Mutating an antibody Fv against a cohesin domain-containing protein

The target was a cohesin domain-containing protein from Acidobacteriota.

Target sequence: MTQPAGSTFAVNVLLTGAQNVYSVPLQVSYDPKVLQVVNVSNGGLLSQDGQAVALVHRDDEQSGALQITATRPPGSAGISGQGAVVTLTFMAKASGQSTLTISKGGAKDPSMQSLPVSGAVATVTVQ

Starting Fv, with VH and VL each numbered sequentially: VH: EVQLVESGGGLVQPGGSLRLSCAASGFTLSNYFMHWVRQAPGKGLEWVASIWSDVGSTYYADSVKGRFTISADTSKNTAYLQMNSLRAEDTAVYYCARDRKGINRLPFYYWGQGTLVTVSS VL: DIQMTQSPSSLSASVGDRVTITCRASQSVYNLFAWYQQKPGKAPKLLIYSASNLQSGVPSRFSGSRSGTDFTLTISSLQPEDFATYYCQQLISVPYTFGQGTKVEIK

The predicted pose of the binder on its target:
């Protein structure tokens, strides 16, 4: 995707084929010389039944590592379907290319059992 | 304690040049979004320029593009605004400002006291 | 460029009054929006970030809200130290335009 320098844009982190998902820890790697994280918000998938989602995040701007955990309420059932887990908002700070690498490793069902999920890679070009 | 101190303002003739300095303390300039904002006497705030101090990416208001240059010297922990080809309408108090840091970082949280630039023949 | 239109340009109010200042963006800026306070001879001070979040150290009588492209700053009970000029600012894209300001004066 291509973004003008000085602009702000959003990226949805999608899950497809989710079955019984309770908690999704995410790690997002980006080039901090090209992109700046300016917001992290709920994407809607884990709250599609109306329940709240706990969203905990930490951004290491020096390494370009953003850690997020999205978790359904204690004791709730998992969610099945597809959609956005979180929405990431970036500012395009410098011309160049940034790879966005999204790891979803460690997604858990309500019994804290691991679920098979795949990572994602995207390229953002800033002009 | 974070502080920003502007200096370098003064009286200059149209077509002249000045360099403003924004000396930062209480934080390291790298990895911050630094800004210059001006205010003409009796008027509102006008954004002038911004720089990401780590990568040197710069942004300018159309009214100053091609005449002003924002820069940062991390070894001196100081941001600068080089102002060339000055015009009467550039007369203002010039503030430097820094972002608030964190996830919701873009607003201008720290400001200096301002330095007055007067462009008059 | 995104225009930020404040209203009113000035108002007179008494201590204890509820004061409301509005700002309209010419296009969507989502919550990338701030309010600032400026007293004569002083630098601006950040009051509200992300449209509705109170900056640390700002009194709880200040609040911000958004409805679409319309933004509101409210002072629930005006105090003597609140007589100042207030500015809105969009932060979605450069140029980071400010509103023209609203001066709040003692009645």
């Amino acid at each position: 995707m291509t973004q003008p320098a000085g602009s702000t844009f959003a990226v949805n982190v999608l899950l497809t084929g989710a079955q019984n998902v309770y908690s999704v820890p995410l790690q997002v790697s980006y080039d901090p010389k090209v992109l700046q994280v300016v917001n992290v918000s709920n994407g809607g998938l884990l709250s599609q039944d109306g329940q709240a989602v706990a969203l905990v995040h930490r951004d290491d701007e020096q390494s370009g590592a953003l850690q997020i955990t999205a978790t359904r309420p204690p004791g709730s059932a998992g969610i099945s379907g597809q959609g956005a887990v979180v929405t990431l908002t970036f500012m395009a700070k410098a011309s160049g290319q940034s790879t966005l690498t999204i790891s979803k490793g460690g997604a858990k069902d309500p019994s804290m059992q691991s679920l098979p999920v795949s990572g994602a890679v995207a390229t953002v070009t800033v002009q | 304690e974070v502080q920003l101190v502007e200096s370098g303002g003064g009286l200059v003739q149209p077509g002249g040049s000045l360099r403003l300095s924004c000396a930062a303390s209480g934080f390291t300039l790298s990895n911050y979004f630094m800004h210059w904002v001006r205010q003409a006497p009796g008027k509102g705030l006008e954004w002038v320029a911004s720089i990401w101090s780590d990568v040197g990416s710069t942004y300018y208001a159309d009214s100053v593009k091609g005449r002003f240059t924002i820069s940062a010297d991390t070894s001196k922990n100081t941001a600068y605004l080089q102002m060339n080809s000055l015009r009467a309408e550039d007369t203002a108090v010039y503030y430097c400002a820094r972002d608030r840091k964190g996830i919701n970082r873009l607003p201008f949280y720290y400001w200096g006291q301002g330095t007055l630039v007067t462009v008059s023949s | 460029d995104i225009q930020m239109t404040q209203s009113p340009s000035s108002l007179s109010a008494s201590v204890g009054d509820r004061v409301t200042i509005t700002c309209r963006a010419s296009q969507s800026v989502y919550n990338l929006f701030a309010w600032y306070q400026q007293k004569p001879g002083k630098a601006p001070k950040l009051l509200i970030y992300s449209a509705s979040n109170l900056q640390s150290g700002v009194p709880s009588r200040f609040s911000g809200s958004r409805s679409g492209t319309d933004f509101t700053l409210t002072i629930s009970s005006l105090q003597p130290e609140d007589f100042a000029t207030y500015y809105c600012q969009q932060l979605i894209s450069v140029p980071y335009t400010f509103g023209q300001g609203t001066k709040v004066e003692i009645k």

All structures and binding changes described here were predicted by computation, not observed in experiments.

1. The VL L91V variant, set against the starting design, was predicted to be an equivalent binder. The leucine, in CDR-L3, had only grazed target T8, and the shorter valine made no lasting contact, so there was probably little to lose. The starting design remained the running best.

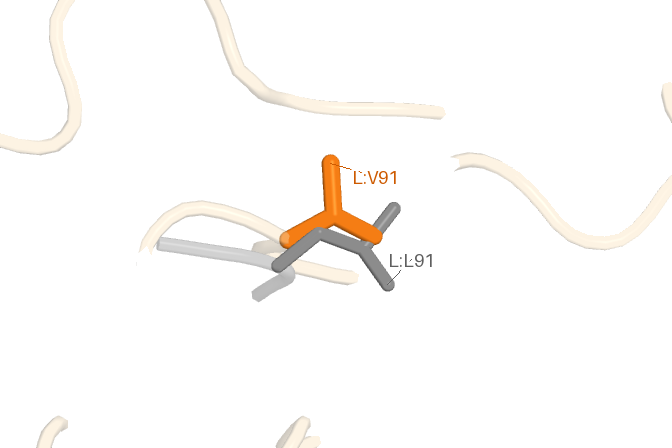
VL L91V, with the old side chain gray and the new one orange; target residues, blue in these close-ups, are too distant to appear here. Only one of the repeated predictions is pictured each time, with dashes for its possible hydrogen bonds; the description keeps to bonds found in a majority of the models.

2. The VH F108L variant's affinity was estimated to be close to that of the running best. Neither side chain at this CDR-H3 position touched the target steadily, which may be why the aromatic ring was dispensable. The mutation was not kept.

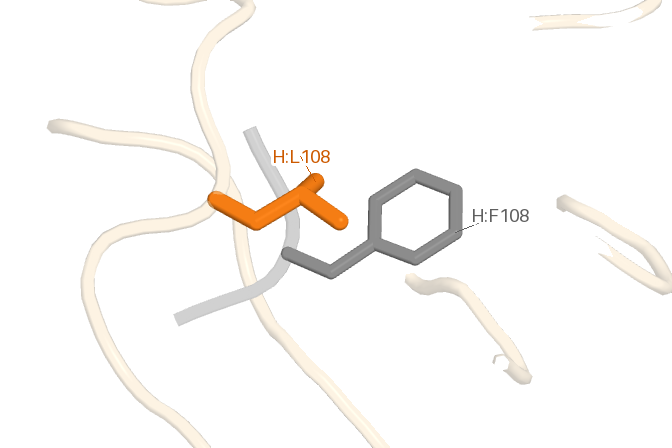
VH F108L, with no target residue near enough to draw.

3. For the VL S93V variant, predicted affinity declined. The CDR-L3 serine had brushed target G6, whereas valine rested against target S7. Elsewhere, VL I92 gained packing with target T8 and VH V55 with target A94, but VH Y59 lost its contact with target M91. That hydrophobic contact may have been worth more than the gains, and serine stayed.

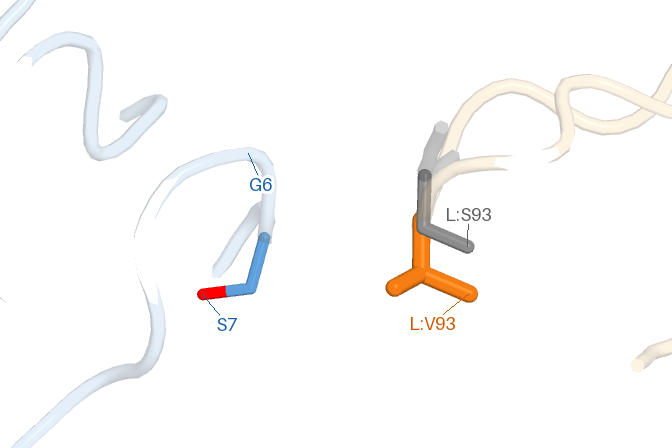
VL S93V beside target G6 and S7.

4. Modelled engagement of the target by the VH Y59D variant waned sharply. The CDR-H2 tyrosine had lain against target A5, G6, M91 and K93 and hydrogen-bonded to the backbone of that lysine. The variant could not be placed reliably on the target, so its contacts were unknown. A short, charged aspartate presumably replaced neither the ring's broad surface nor the hydroxyl's reach, and it was rejected.

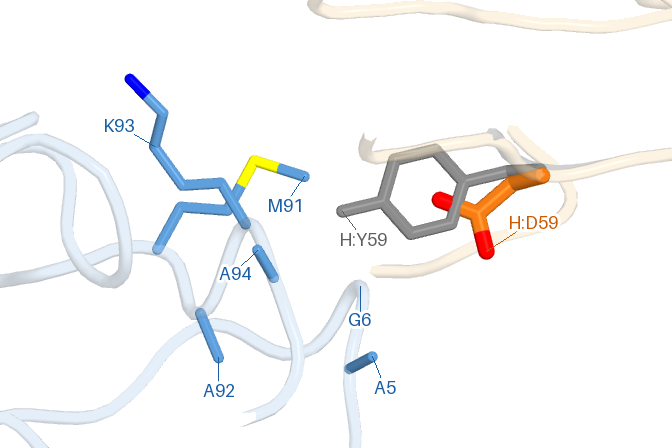
VH Y59D laid onto the earlier design's pose, with target A5, G6, M91, A92, K93 and A94.

5. With VL Y30G in place, the running best was outperformed in predicted binding. Neither tyrosine nor glycine at this CDR-L1 position had a stable contact with the target, so the contacts did not explain the gain. Glycine may have let the loop settle differently. This variant became the running best.

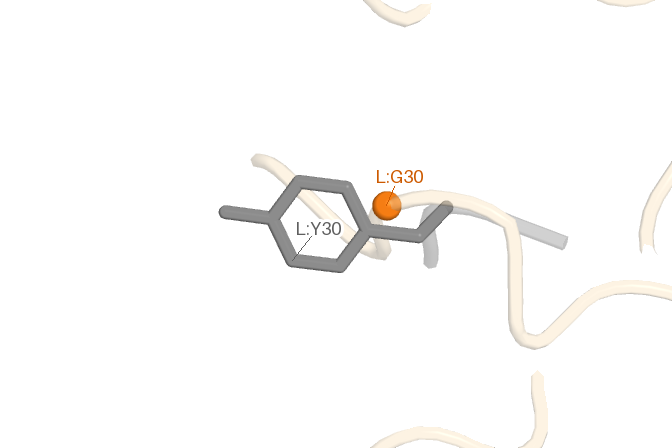
VL Y30G, with no target residue near enough to draw.

6. The VL I92S variant, compared with the running best, was computed to bind about equally well. The CDR-L3 isoleucine had hydrogen-bonded to target T8 through its backbone. Serine preserved that bonding and added a side-chain hydrogen bond to the same threonine, while VH Y59 lost contact with target A5. The main chain seemed to matter more than the side chain here, and isoleucine was retained.

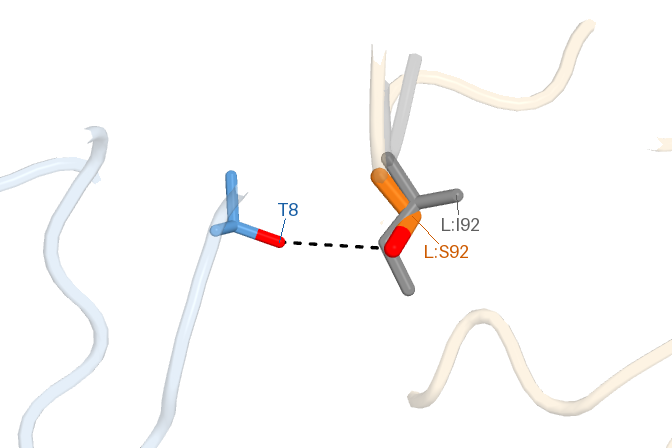
VL I92S beside target T8.

7. The affinity of the variant combining VH R105L and VH L106N was estimated to be lower than that of the running best. In CDR-H3, the arginine had leaned on target Q36 and formed a salt bridge with target E61, while VH L106 covered target V38. The new VH L105 took over the contact with that valine, but the asparagine found no steady partner. VH N104 gained a backbone hydrogen bond to target V38, and VH Y59 came away from target M91. Losing the salt bridge was a plausible cost, although neither mutation was tested alone. Both were dropped.

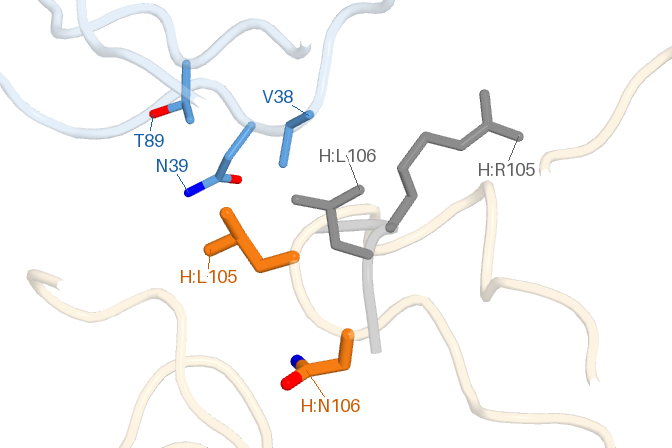
VH R105L and VH L106N, with the old binder laid onto the new pose, near target V38, N39 and T89.

8. For the VH S57G variant, computed affinity fell. The CDR-H2 serine had hydrogen-bonded to the backbone of target K93, and glycine, lacking a hydroxyl, made no lasting contact. Other contacts shifted, including a new hydrogen bond from VH N104 to target N39, but apparently did not compensate. Serine was kept.

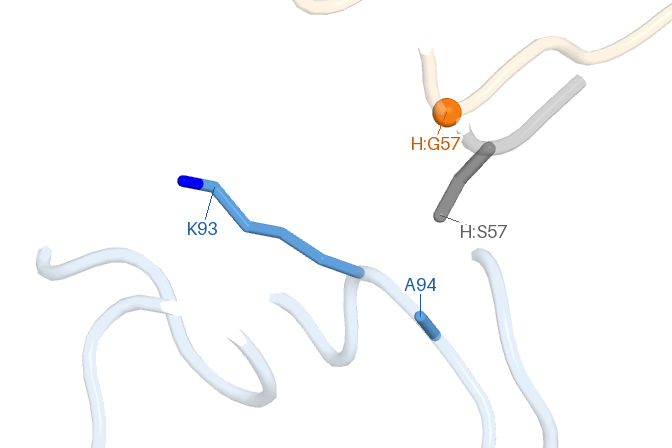
VH S57G beside target K93 and A94.

9. Predicted engagement of the target by the VH V55D variant weakened greatly. The CDR-H2 valine had nestled against target K33, and no trustworthy bound structure emerged for aspartate. An acid near lysine can look attractive, but much of a lysine side chain is hydrocarbon. The mutation probably sacrificed nonpolar packing while crowding another negative charge beside VH D54. It was discarded.

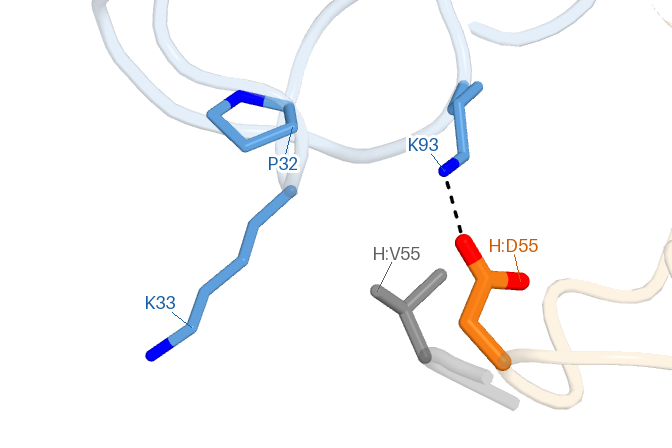
VH V55D beside target P32, K33 and K93.

10. When VH W52S was tried, the running best remained by far the better binder in the prediction. The CDR-H2 tryptophan had spanned target Q36, M91 and K93, whereas the serine variant's position on the target was uncertain. Replacing a large ring system with so small a group likely left a hollow in the interface. Tryptophan stayed.

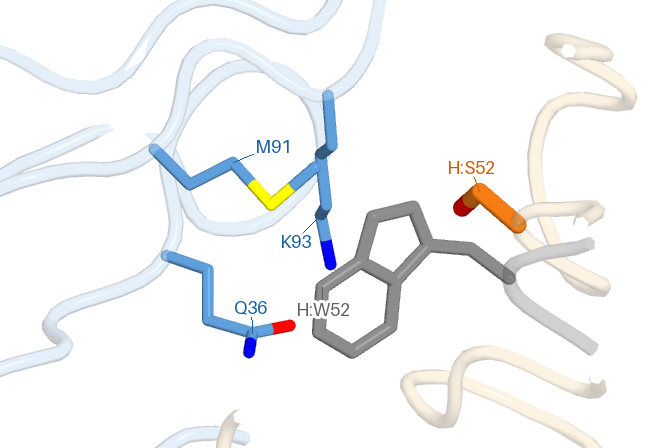
VH W52S beside target Q36, M91 and K93.

11. The VH F33L variant, set against the running best, was predicted to be a stronger binder. Both side chains at this CDR-H1 position pressed against target M91. Elsewhere, VH N104 gained a backbone hydrogen bond with target V38, and VL S93 came to rest on target S7. The smaller leucine may have fitted the methionine better and let other loops settle closer. It was carried forward with VL Y30G.

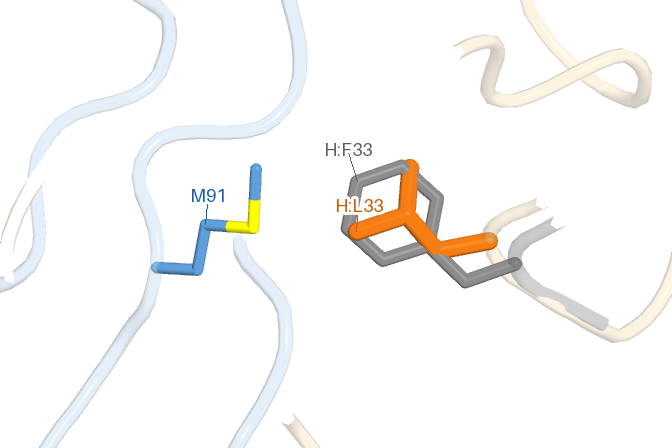
VH F33L beside target M91.

12. The affinity of the variant combining VH W52G and VH Y59K was estimated to be far below that of the running best. Between them, these CDR-H2 rings had covered target A5, G6, Q36, M91 and K93, and without them no dependable pose was found. The pairing hid each mutation's share, but together with steps 4 and 10 it suggested a need for broad aromatic surfaces here. Neither was kept.

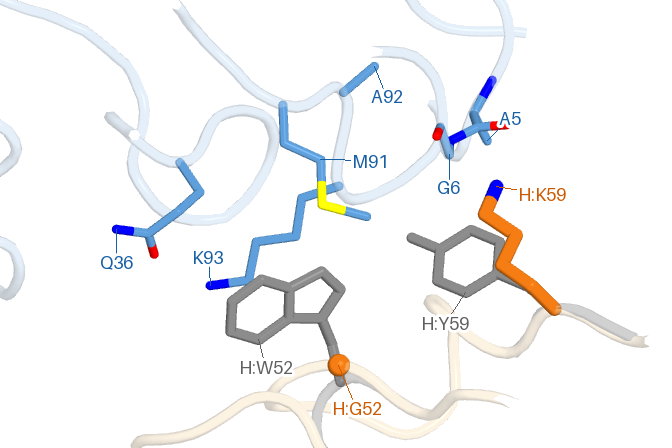
VH W52G and VH Y59K laid onto the earlier design's pose, with target A5, G6, Q36, M91, A92 and K93.

13. For the variant carrying VH D54V and VL L32F, predicted affinity declined steeply. In CDR-H2, valine gave up the aspartate's salt bridge with target K93 and made no steady contact in return. In CDR-L1, phenylalanine kept the leucine's contact with target T8 and also reached target T89. The lost charge pair was a likely cause, but the bulkier ring could have contributed too. Both were set aside.

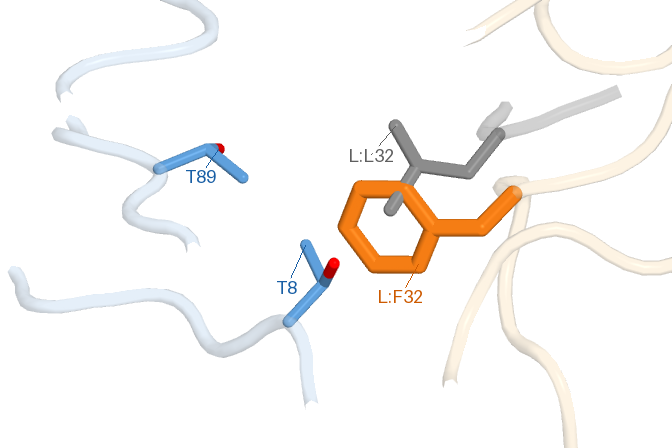
VL L32F beside target T8 and T89.

14. Modelled engagement of the target by the VH D54G variant waned. The salt bridge to target K93 vanished again, this time through a single mutation, which supported a useful role for the aspartate. In CDR-H3, VH I103 gained contacts with target N39 and V40, while VH N104 lost its bond to target V38. The decline was milder than in step 13, where either the valine or the phenylalanine might have added a penalty. Aspartate remained.

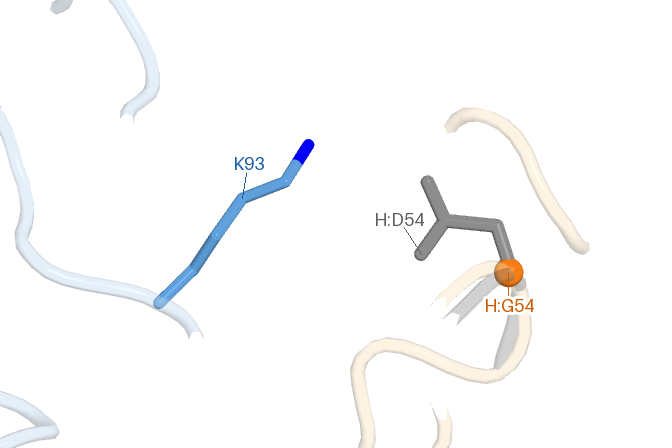
VH D54G beside target K93.

15. With VH V55I in place, the running best was matched in predicted binding. Isoleucine kept the valine's packing against target K33 and K93, though not against target A94. Read alongside step 9, this suggested that nonpolar character mattered more than exact size. Valine was retained.

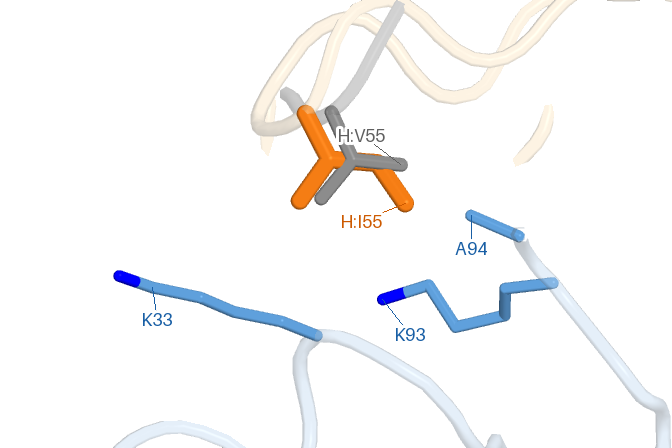
VH V55I beside target K33, K93 and A94.

16. The variant combining VH I103Q and VL S93R, compared with the running best, was computed to be a stronger binder. In CDR-H3, glutamine preserved the isoleucine's packing against target N39 and H57 while adding hydrogen bonds to both and to the backbone of target V40. VH R105 shifted its packing from target Q36 to target V38, where it also gained a backbone hydrogen bond. The new VL arginine lay against target S7, as serine had. An amide can both donate and accept hydrogen bonds, so glutamine plausibly suited its polar neighbours, but neither mutation could be credited alone. Both entered the running best.

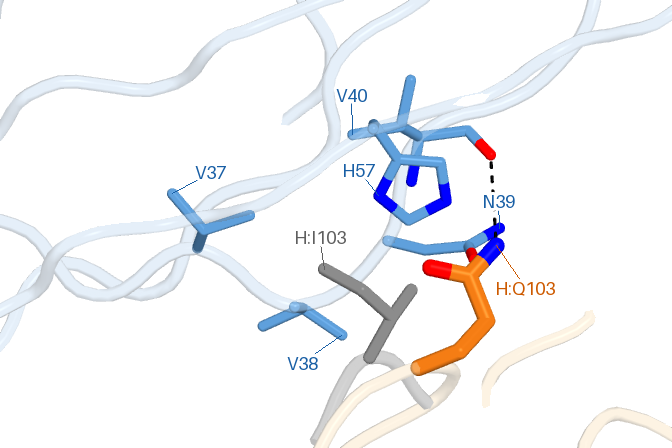
VH I103Q beside target V37, V38, N39, V40 and H57.

17. With VH F108L tried again on this new background, affinity was estimated to be close to that of the running best. As in step 2, neither side chain engaged the target steadily. Changes elsewhere seemed to cancel: VH L106 reached target M91, for example, while VH R105 lost its packing with target V38. Phenylalanine stayed.

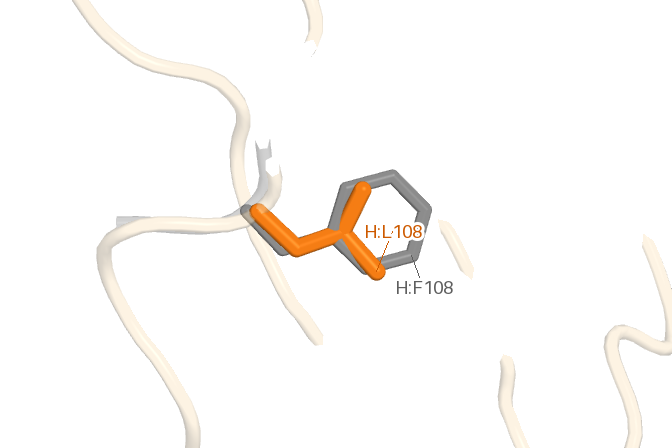
VH F108L on the later background, with no target residue near enough to draw.

The best design overall came from step 16. It carried VH F33L, VH I103Q, VL Y30G and VL S93R, and was predicted to bind far better than the starting Fv, with a confidently modelled interface.

Final sequence: VH: EVQLVESGGGLVQPGGSLRLSCAASGFTLSNYLMHWVRQAPGKGLEWVASIWSDVGSTYYADSVKGRFTISADTSKNTAYLQMNSLRAEDTAVYYCARDRKGQNRLPFYYWGQGTLVTVSS VL: DIQMTQSPSSLSASVGDRVTITCRASQSVGNLFAWYQQKPGKAPKLLIYSASNLQSGVPSRFSGSRSGTDFTLTISSLQPEDFATYYCQQLIRVPYTFGQGTKVEIK

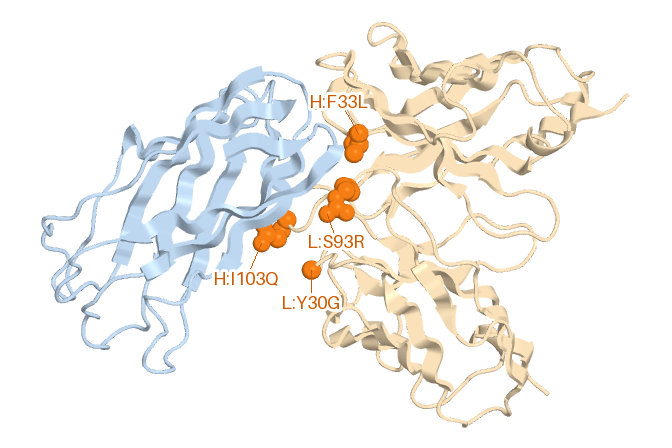
The whole final complex, with the target pale blue, the binder pale orange and the side chains that differ from the start shown as orange spheres.

Against this target, the predictions favored a binder anchored by CDR-H2 around target M91 and K93. That meant large aromatics at VH W52 and VH Y59, an acid at VH D54 to pair with the lysine, a hydroxyl at VH S57 to reach its backbone, and valine or isoleucine at VH position 55. Leucine was preferred to phenylalanine at VH position 33, against the same methionine.

In CDR-H3, the favored design placed a polar amide, VH Q103, by target N39 and H57, a positive charge, VH R105, by target E61, and a hydrophobic group, VH L106, on target V38. The evidence for these, and for VL R93, came only from paired mutations. VL held target G6 to T8 partly through backbone hydrogen bonds, tolerated the substitutions tried at VL positions 91 and 92, and did better with glycine at VL position 30.

The predictions argued against replacing the CDR-H2 aromatics with small or charged residues, removing that loop's salt bridge or serine hydrogen bond, and putting aspartate at VH position 55 or valine at VL position 93.